# Editing a nanobody against a HEPN domain-containing protein

The target is a HEPN domain-containing protein from a Candidatus Bathyarchaeota archaeon.

Target sequence, possibly one domain of the protein: MAVNDKISKALKSAINHLENSISTLKNKDENSFADAVWHVAAELEYALFLFSVTLQNEKDKSGWRINPKRKKYEVGQTLVTVQNLLNEAEKHMESKKLLDAYKKTYIARHHILKVQEDLAKKKREALKKKAGKAKK

Starting nanobody, numbered sequentially along the chain: EVQLVESGGGVVQPGGSLRLSCVASRIIENLDFMAWYRQTPGNQRDWLATISLGGFTFYADSVKGRFTVSRDNAKNTVYLQMNSLRPEDTALYYCRDLINNYWGQGTLVTVSS

In silico complex, binder last:
Amino acid sequence: MAVNDKISKALKSAINHLENSISTLKNKDENSFADAVWHVAAELEYALFLFSVTLQNEKDKSGWRINPKRKKYEVGQTLVTVQNLLNEAEKHMESKKLLDAYKKTYIARHHILKVQEDLAKKKREALKKKAGKAKK
Amino acid sequence: EVQLVESGGGVVQPGGSLRLSCVASRIIENLDFMAWYRQTPGNQRDWLATISLGGFTFYADSVKGRFTVSRDNAKNTVYLQMNSLRPEDTALYYCRDLINNYWGQGTLVTVSS
């Protein structure tokens, strides 16, 4: 399987896991949601790894840097944003615009990392509340 | 510009272990995708393992289960733990920054009885 086909497969898999994350979020199934988000992250990390191997000999002489925009965090909106970015990345892959697909995927991965950090923060806060009660 | 410096290479018997280190000499941005490669004389450099900023790891089939890549972001260092070493693992081992396409100088690993 050619590297570009592996990238496209990983992007499709990430989109499927993302749909599951949206569904499990609506159902308030926190464990399944965290698992689905983790799988989105894993697929995006794999895709970005493959992009990095494929693009290693191309030079970006514009000095371009990947700087994801900051937005107010809201999990539902963040997942929709990721969905749009990955759909755009797929279209770029179909058009053989590998660098453009890479940029969209990298931004999407940044958003997923925010979702994971928010989940970790909520877990830490819940553990602190339990620890405070236990120490009384 | 980043300079990558590998260390930890040496001579070891078959079945032995070594831990390689790769330190970035200057920090301009956080290291993201960092990889280990190896090269034998007359051959291209072979990819072995990659680790992302988020800690996701990827391995070549030839080293799965024997090699482990890890990172310490506070020290800007990436490691390759090599276990169950075989004579065919004898090579010059390189660290590479995949995003910025920088290579280290290499560290020699020799596995022989």
């Amino acid at each position: 399987m050619a590297v570009n086909d592996k990238i496209s497969k990983a992007l499709k898999s990430a989109i499927n896991h993302l749909e599951n994350s949206i569904s499990t979020l609506k159902n308030k199934d926190e464990n399944s949601f965290a698992d689905a988000v983790w799988h989105v992250a894993a697929e995006l990390e794999y895709a970005l790894f493959l992009f990095s191997v494929t693009l290693q000999n191309e030079k970006d002489k514009s000095g371009w840097r990947i700087n994801p925009k900051r937005k107010k965090y809201e999990v539902g909106q963040t997942l929709v944003t990721v969905q749009n970015l990955l759909n755009e990345a797929e279209k770029h892959m179909e058009s053989k615009k590998l660098l453009d697909a890479y940029k969209k995927t990298y931004i999407a991965r940044h958003h997923i990392l925010k979702v994971q950090e928010d989940l970790a923060k909520k877990k830490r806060e819940a553990l602190k509340k339990k620890a405070g009660k236990a120490k009384k | 510009e980043v300079q990558l410096v590998e260390s930890g290479g040496g001579v070891v018997q078959p079945g032995g272990s070594l831990r390689l280190s790769c330190v970035a000499s200057r920090i301009i941005e956080n290291l993201d995708f960092m990889a280990w490669y190896r090269q034998t004389p007359g051959n291209q450099r072979d990819w072995l393992a990659t680790i992302s900023l988020g800690g996701f790891t990827f391995y070549a089939d030839s080293v799965k289960g024997r090699f482990t890549v890890s990172r310490d972001n506070a020290k800007n260092t990436v490691y390759l733990q090599m276990n169950s070493l075989r004579p065919e693992d004898t090579a010059l081992y390189y660290c590479r920054d995949l995003i910025n396409n920088y290579w280290g100088q290499g560290t020699l690993v020799t596995v022989s009885s």

Every structure and outcome here comes from a computer prediction, and none has been measured at the bench.

## Variant 1: F33M/S52R

The nanobody's F33 in CDR1 becomes a flexible methionine, and its small S52 in CDR2 becomes a long, positive arginine. The starting design, which is the current lead, cannot be placed reliably on the target, so neither old residue has known contacts.

The variant is a poorer predicted binder. Its placement is also uncertain, and with both edits made together, neither can be singled out as the cause.

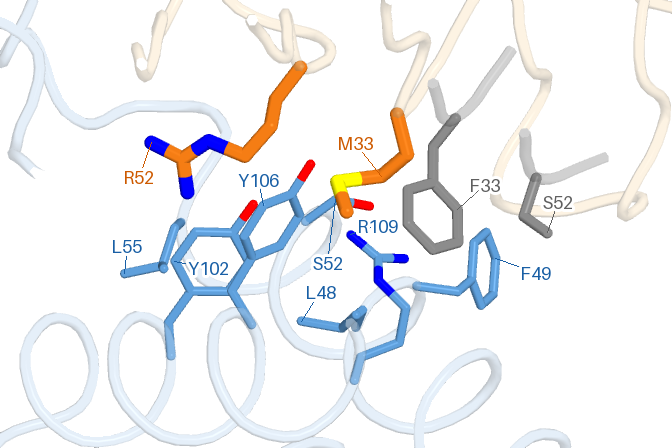
F33M/S52R with target L48, F49, S52, Y106 and R109, showing old side chains in gray, new ones in orange and target residues in blue. Each close-up shows one of several predicted models, with close polar atoms joined by dashes; the text follows the consensus of the predictions, so the two can differ.

## Variant 2: D32L

D32 in CDR1, which has no assignable partner in the current lead, trades its negative charge for a hydrophobic leucine.

This comes out behind in the prediction. There is still no trustworthy pose, so contacts cannot tell us whether the lost charge or the added greasy surface is responsible.

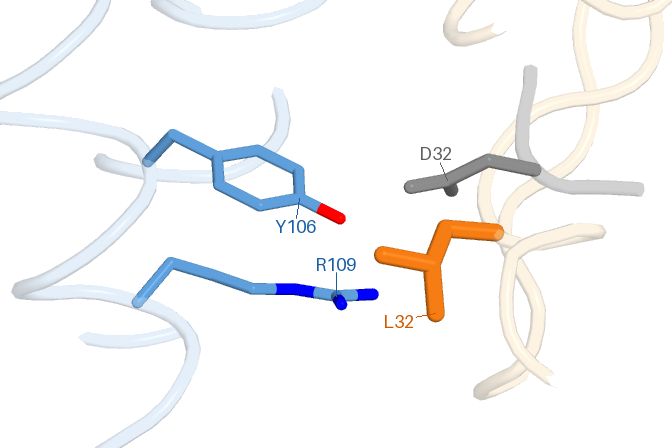
D32L with target Y106 and R109.

## Variant 3: D32Y/S52Q

Here binder D32 becomes an aromatic tyrosine and binder S52 a longer, polar glutamine. What the old residues touch remains unknown.

The modelled interaction gets weaker, and the nanobody again fails to settle on a site. Both edits add bulk, but without a dependable structure there is no clash to point to.

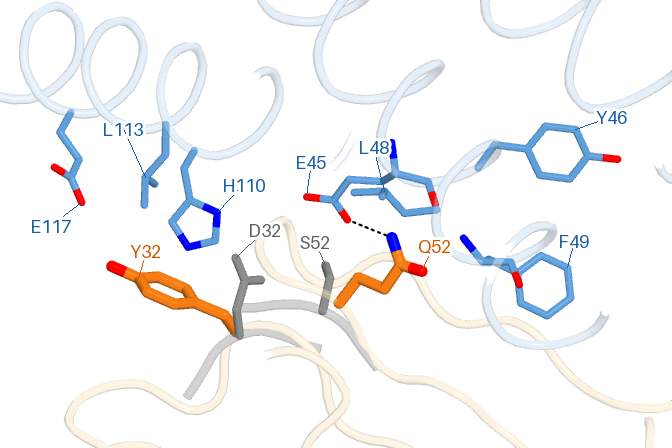
D32Y/S52Q, with the old binder laid onto the new pose, alongside target E45, Y46, L48, F49, H110 and L113.

## Variant 4: E29D/F33W

Within CDR1, E29 is shortened to aspartate, keeping its charge, and F33 grows into tryptophan. Neither has defined contacts to begin with.

The pair is predicted to impair binding. The complex stays too uncertain to explain why, and the starting design remains the current lead.

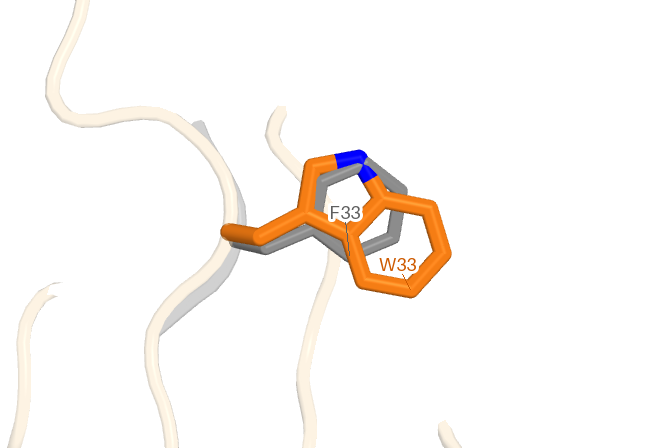
F33W, with the old binder laid onto the new pose and no target residue close enough to be drawn.

## Variant 5: L98Q

L98 in CDR3, also without a known partner, becomes glutamine, which is similar in size but ends in a polar amide.

This variant is a better predicted binder, and the nanobody now takes up a defined position. Its Q98 rests against the target's S52 and forms a hydrogen bond with it. A leucine side chain cannot hydrogen-bond to a serine hydroxyl, so this polar match probably helps fix the pose. L98Q is carried forward in the new current lead.

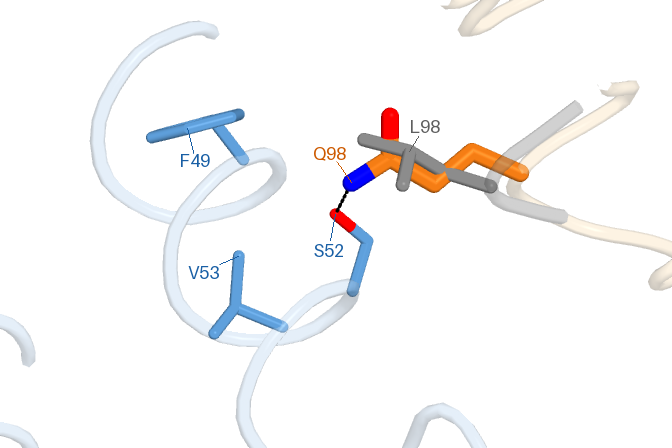
L98Q with target F49, S52 and V53.

## Variant 6: L53S/Q98L

L53 in CDR2, which only grazes target H110 and L113, shrinks to serine. Q98, hydrogen-bonded to target S52, returns to leucine.

The prediction puts this behind the current lead, and the defined pose is gone. Undoing the glutamine could account for that by itself, so we learn little about serine at position 53.

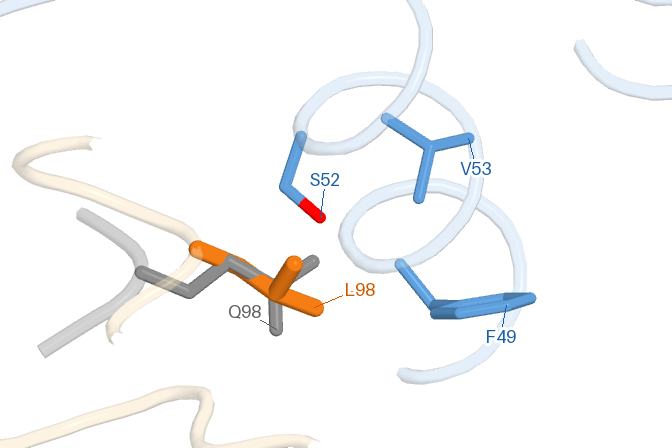
Q98L with target F49, S52 and V53.

## Variant 7: G54R/Q98L

G54 in CDR2, in faint contact with target E45 and L113, becomes arginine. Q98 again gives up the amide that bonds to target S52 in exchange for leucine.

Predicted binding weakens, and the nanobody has no reliable placement. An arginine near a glutamate might suggest a salt bridge, but whatever it offers does not rescue a design with L98. Its own effect cannot be separated from the reversion.

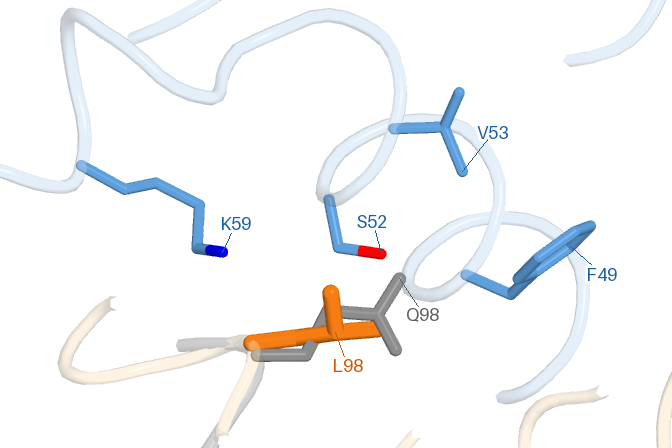
Q98L with target F49, S52, V53 and K59.

## Variant 8: T50I/N101I

Two polar residues become isoleucine: T50 in CDR2, which lies against target F49, and N101 in CDR3, which brushes target Q56.

The modelled interaction gets stronger. I50 keeps the contact with F49, while I101 lightly touches Q56, E58 and K59 in a target loop. Unedited binder residues join in too: framework Y37 hydrogen-bonds to Q56, framework W47 meets V53, and R96 in CDR3 hydrogen-bonds to the backbone of Q56.

Replacing threonine's hydroxyl with hydrocarbon plausibly suits the F49 ring and lets the surrounding surface seat more closely. That is an inference, and neither edit can claim the gain alone. Both enter the current lead.

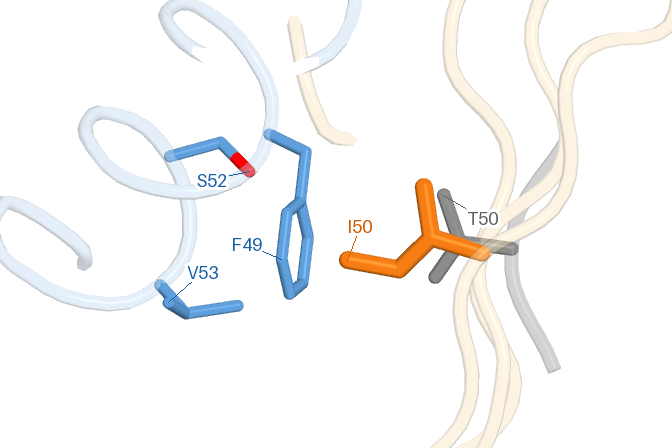
T50I with target F49, S52 and V53.

## Variant 9: R96P

The binder's R96 lies along target Q56 and hydrogen-bonds to its backbone. The edit puts a proline there.

This is a much poorer predicted binder, with no dependable pose left. Proline has neither arginine's reach nor its hydrogen-bond donors, and its ring may also distort the base of CDR3. Either effect could loosen the hold on the target loop.

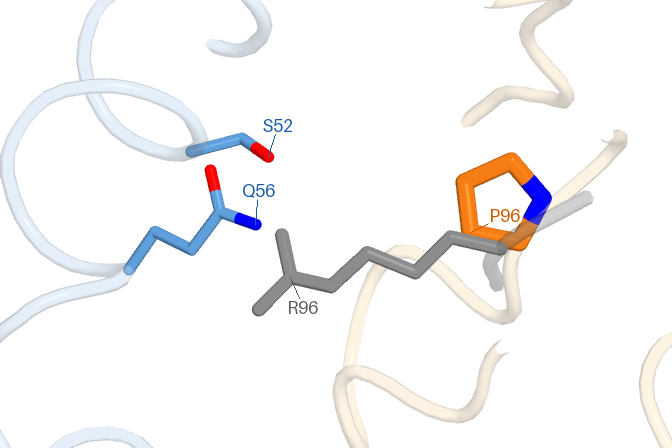
R96P with target S52 and Q56.

## Variant 10: F33M

F33 in CDR1 sits against target L48 in the current lead. This time the change to methionine is made alone.

The variant comes out ahead in the prediction. M33 reaches both L48 and F49, and CDR2 draws closer as well: binder S52 now rests on E45, and binder L53 on R109 and L113. A flexible hydrophobic chain probably fits this patch of helix more easily than a rigid ring, making room for the neighboring loop to settle.

The same edit was part of variant 1, where S52R or the different background may have hidden its value. An edit that loses in a pair can be worth retesting alone. F33M joins the current lead.

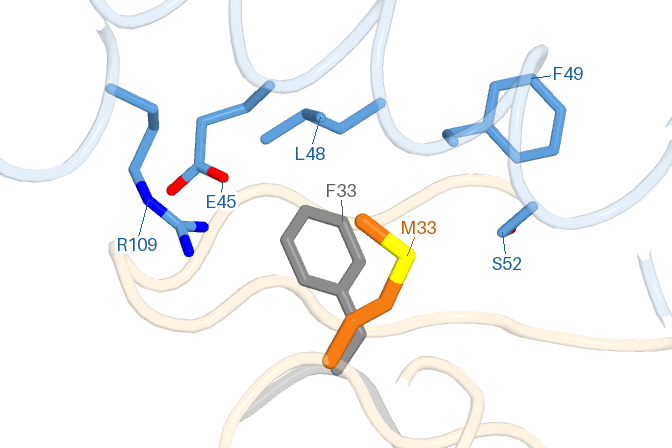
F33M with target E45, L48, F49, S52 and R109.

## Variant 11: Q98L

Q98 still contacts and hydrogen-bonds to target S52. It goes back to leucine, now as a single edit in a design that also has M33, I50 and I101.

The reversion is predicted to impair binding severely, and the pose dissolves. The other accepted edits evidently cannot stand in for the glutamine. This agrees with variants 5, 6 and 7, and supports the idea that the bond to target S52 anchors the interface.

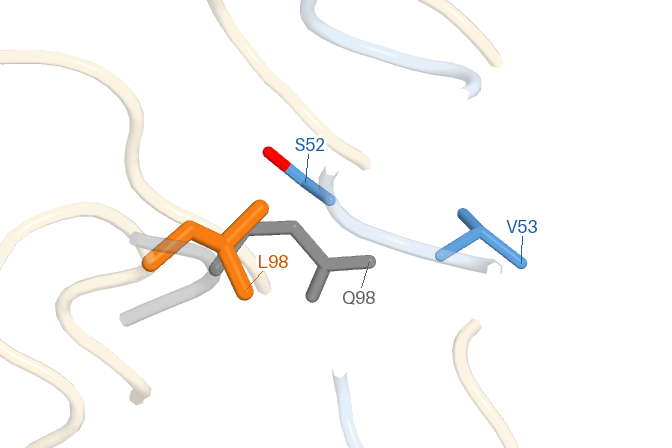
Q98L with target S52 and V53.

## Variant 12: I101E

I101 in CDR3, now resting against target K59, becomes a negatively charged glutamate.

Predicted binding is essentially unchanged. E101 only skims target L55, Q56, N57 and K61, and binder R96 loses its close packing with Q56. Despite the nearby lysines, no salt bridge appears, perhaps because these loop side chains are exposed and well solvated. Position 101 seems tolerant, and the current lead keeps isoleucine.

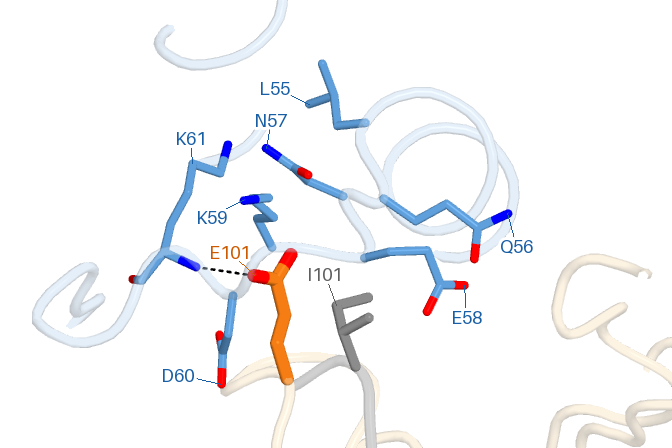
I101E with target L55, Q56, N57, E58, K59, D60 and K61.

## Variant 13: L53Y/F56L

In CDR2, L53 becomes the larger tyrosine and F56 the smaller leucine. L53 sits against target R109, H110 and L113, while F56 covers W38, A41, A42 and E45.

The variant falls far behind in the prediction and can no longer be placed with confidence. The target's small alanines leave a shallow surface beside W38 that a flat ring may fill better than leucine, and tyrosine may be too bulky at 53. Either edit, or both, could be the cause.

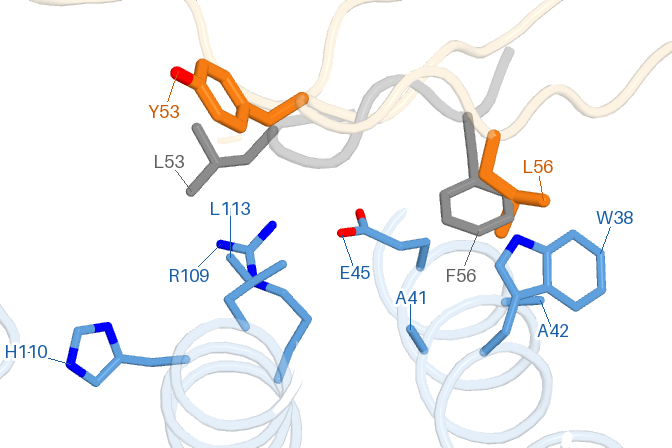
L53Y/F56L with target W38, A41, A42, E45, R109, H110 and L113.

## Variant 14: I50D/F58W

Both of these CDR2 residues touch target F49, and F58 also meets Y46. I50 becomes a charged aspartate and F58 a larger tryptophan.

The modelled interaction gets much weaker, and the nanobody adopts a different pose. D50 forms a salt bridge with target K103. W58 lies against target L99, D100 and K103, hydrogen-bonding to D100 and the backbone of L99.

Those contacts look attractive, but they belong to a far less favored arrangement. A charge against F49 would be costly to bury, and tryptophan may crowd the original site, though this variant cannot separate the two effects.

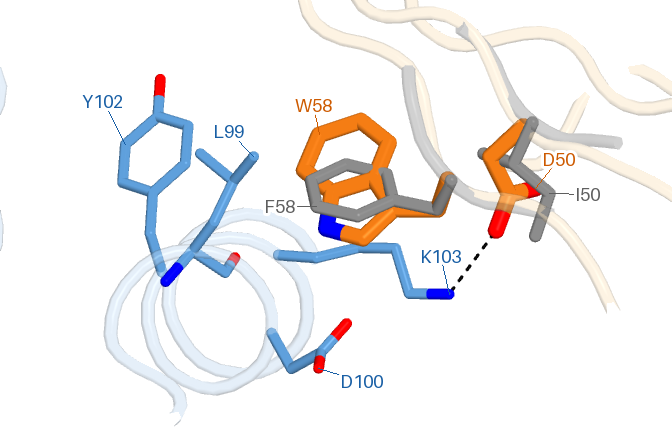
I50D/F58W, with the old binder laid onto the new pose, alongside target L99, D100, Y102 and K103.

## Variant 15: F56Y

Binder F56, lying over target W38, A41, A42 and E45, gains a single hydroxyl to become tyrosine.

Small as it is, the change makes a far poorer predicted binder. Y56 hydrogen-bonds to W38 and still touches W38, A42 and E45, but no longer sits against A41. Binder I101 also comes away from K59. The hydroxyl may shift the ring out of a snug fit, although the contacts do not fully explain so large a drop. A new hydrogen bond is no guarantee of a gain.

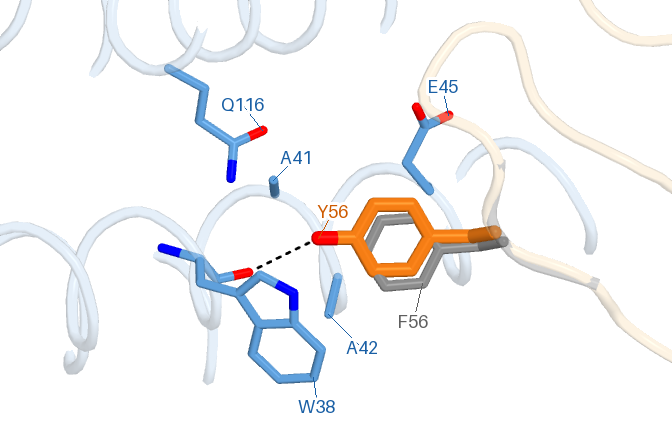
F56Y with target W38, A41, A42, E45 and Q116.

## Variant 16: G54H

G54 in CDR2 hydrogen-bonds through its backbone to target E45. Histidine adds a ring where there was no side chain.

This edit is predicted to impair binding sharply. H54 contacts target L113, and Q98 gains a backbone hydrogen bond to target Y102. However, both position 54 and binder S52 lose their hydrogen bonds to E45, and L53 pulls away from R109 and L113. Glycine probably allows a close approach or a backbone turn that histidine disrupts, so the damage spreads along CDR2.

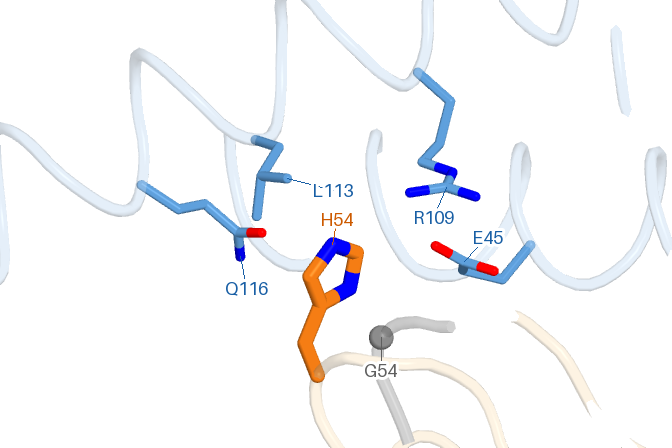
G54H with target E45, R109, L113 and Q116.

## The final design

The best design is variant 10, which carries F33M/T50I/L98Q/N101I. It is a far better predicted binder than the start, though its modelled interface is only moderately confident.

Final sequence: EVQLVESGGGVVQPGGSLRLSCVASRIIENLDMMAWYRQTPGNQRDWLAIISLGGFTFYADSVKGRFTVSRDNAKNTVYLQMNSLRPEDTALYYCRDQINIYWGQGTLVTVSS

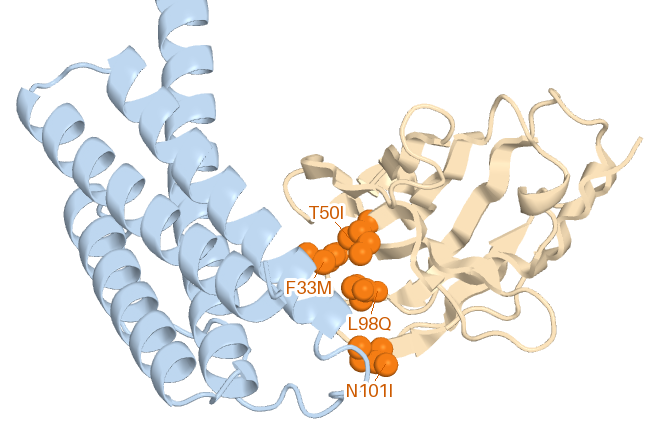
The whole final complex, with the target in pale blue, the binder in pale orange and side chains that differ from the start as orange spheres.

## What this target wants from a binder

The predictions favor hydrophobic cover for the helical patch around target F49. Binder M33, W47, I50 and F58 surround that ring and, between them, reach Y46, L48 and V53. Methionine is preferred to phenylalanine at 33. At 56, the plain phenyl ring is favored over the surface formed by W38, A41, A42 and E45.

They also favor well-placed polar partners. The clearest is glutamine at 98, facing target S52. R96, along with Y37, holds target Q56, while binder S52 and the backbone of G54 bond to E45, with L53 against R109, H110 and L113. Binder D32 hydrogen-bonds to Y106 and forms a salt bridge with R109, and I99 contacts K61 and Y106, but neither position was tested in a well-placed design. Position 101 accepts either isoleucine or glutamate.

The predictions argue most clearly against leucine at 98, proline at 96, tyrosine at 56 and histidine in place of G54. L53Y/F56L and I50D/F58W are strongly disfavored as pairs. Overall, they favor keeping CDR2 closely fitted to the helices and preserving the hydrogen bonds to target E45, S52 and Q56.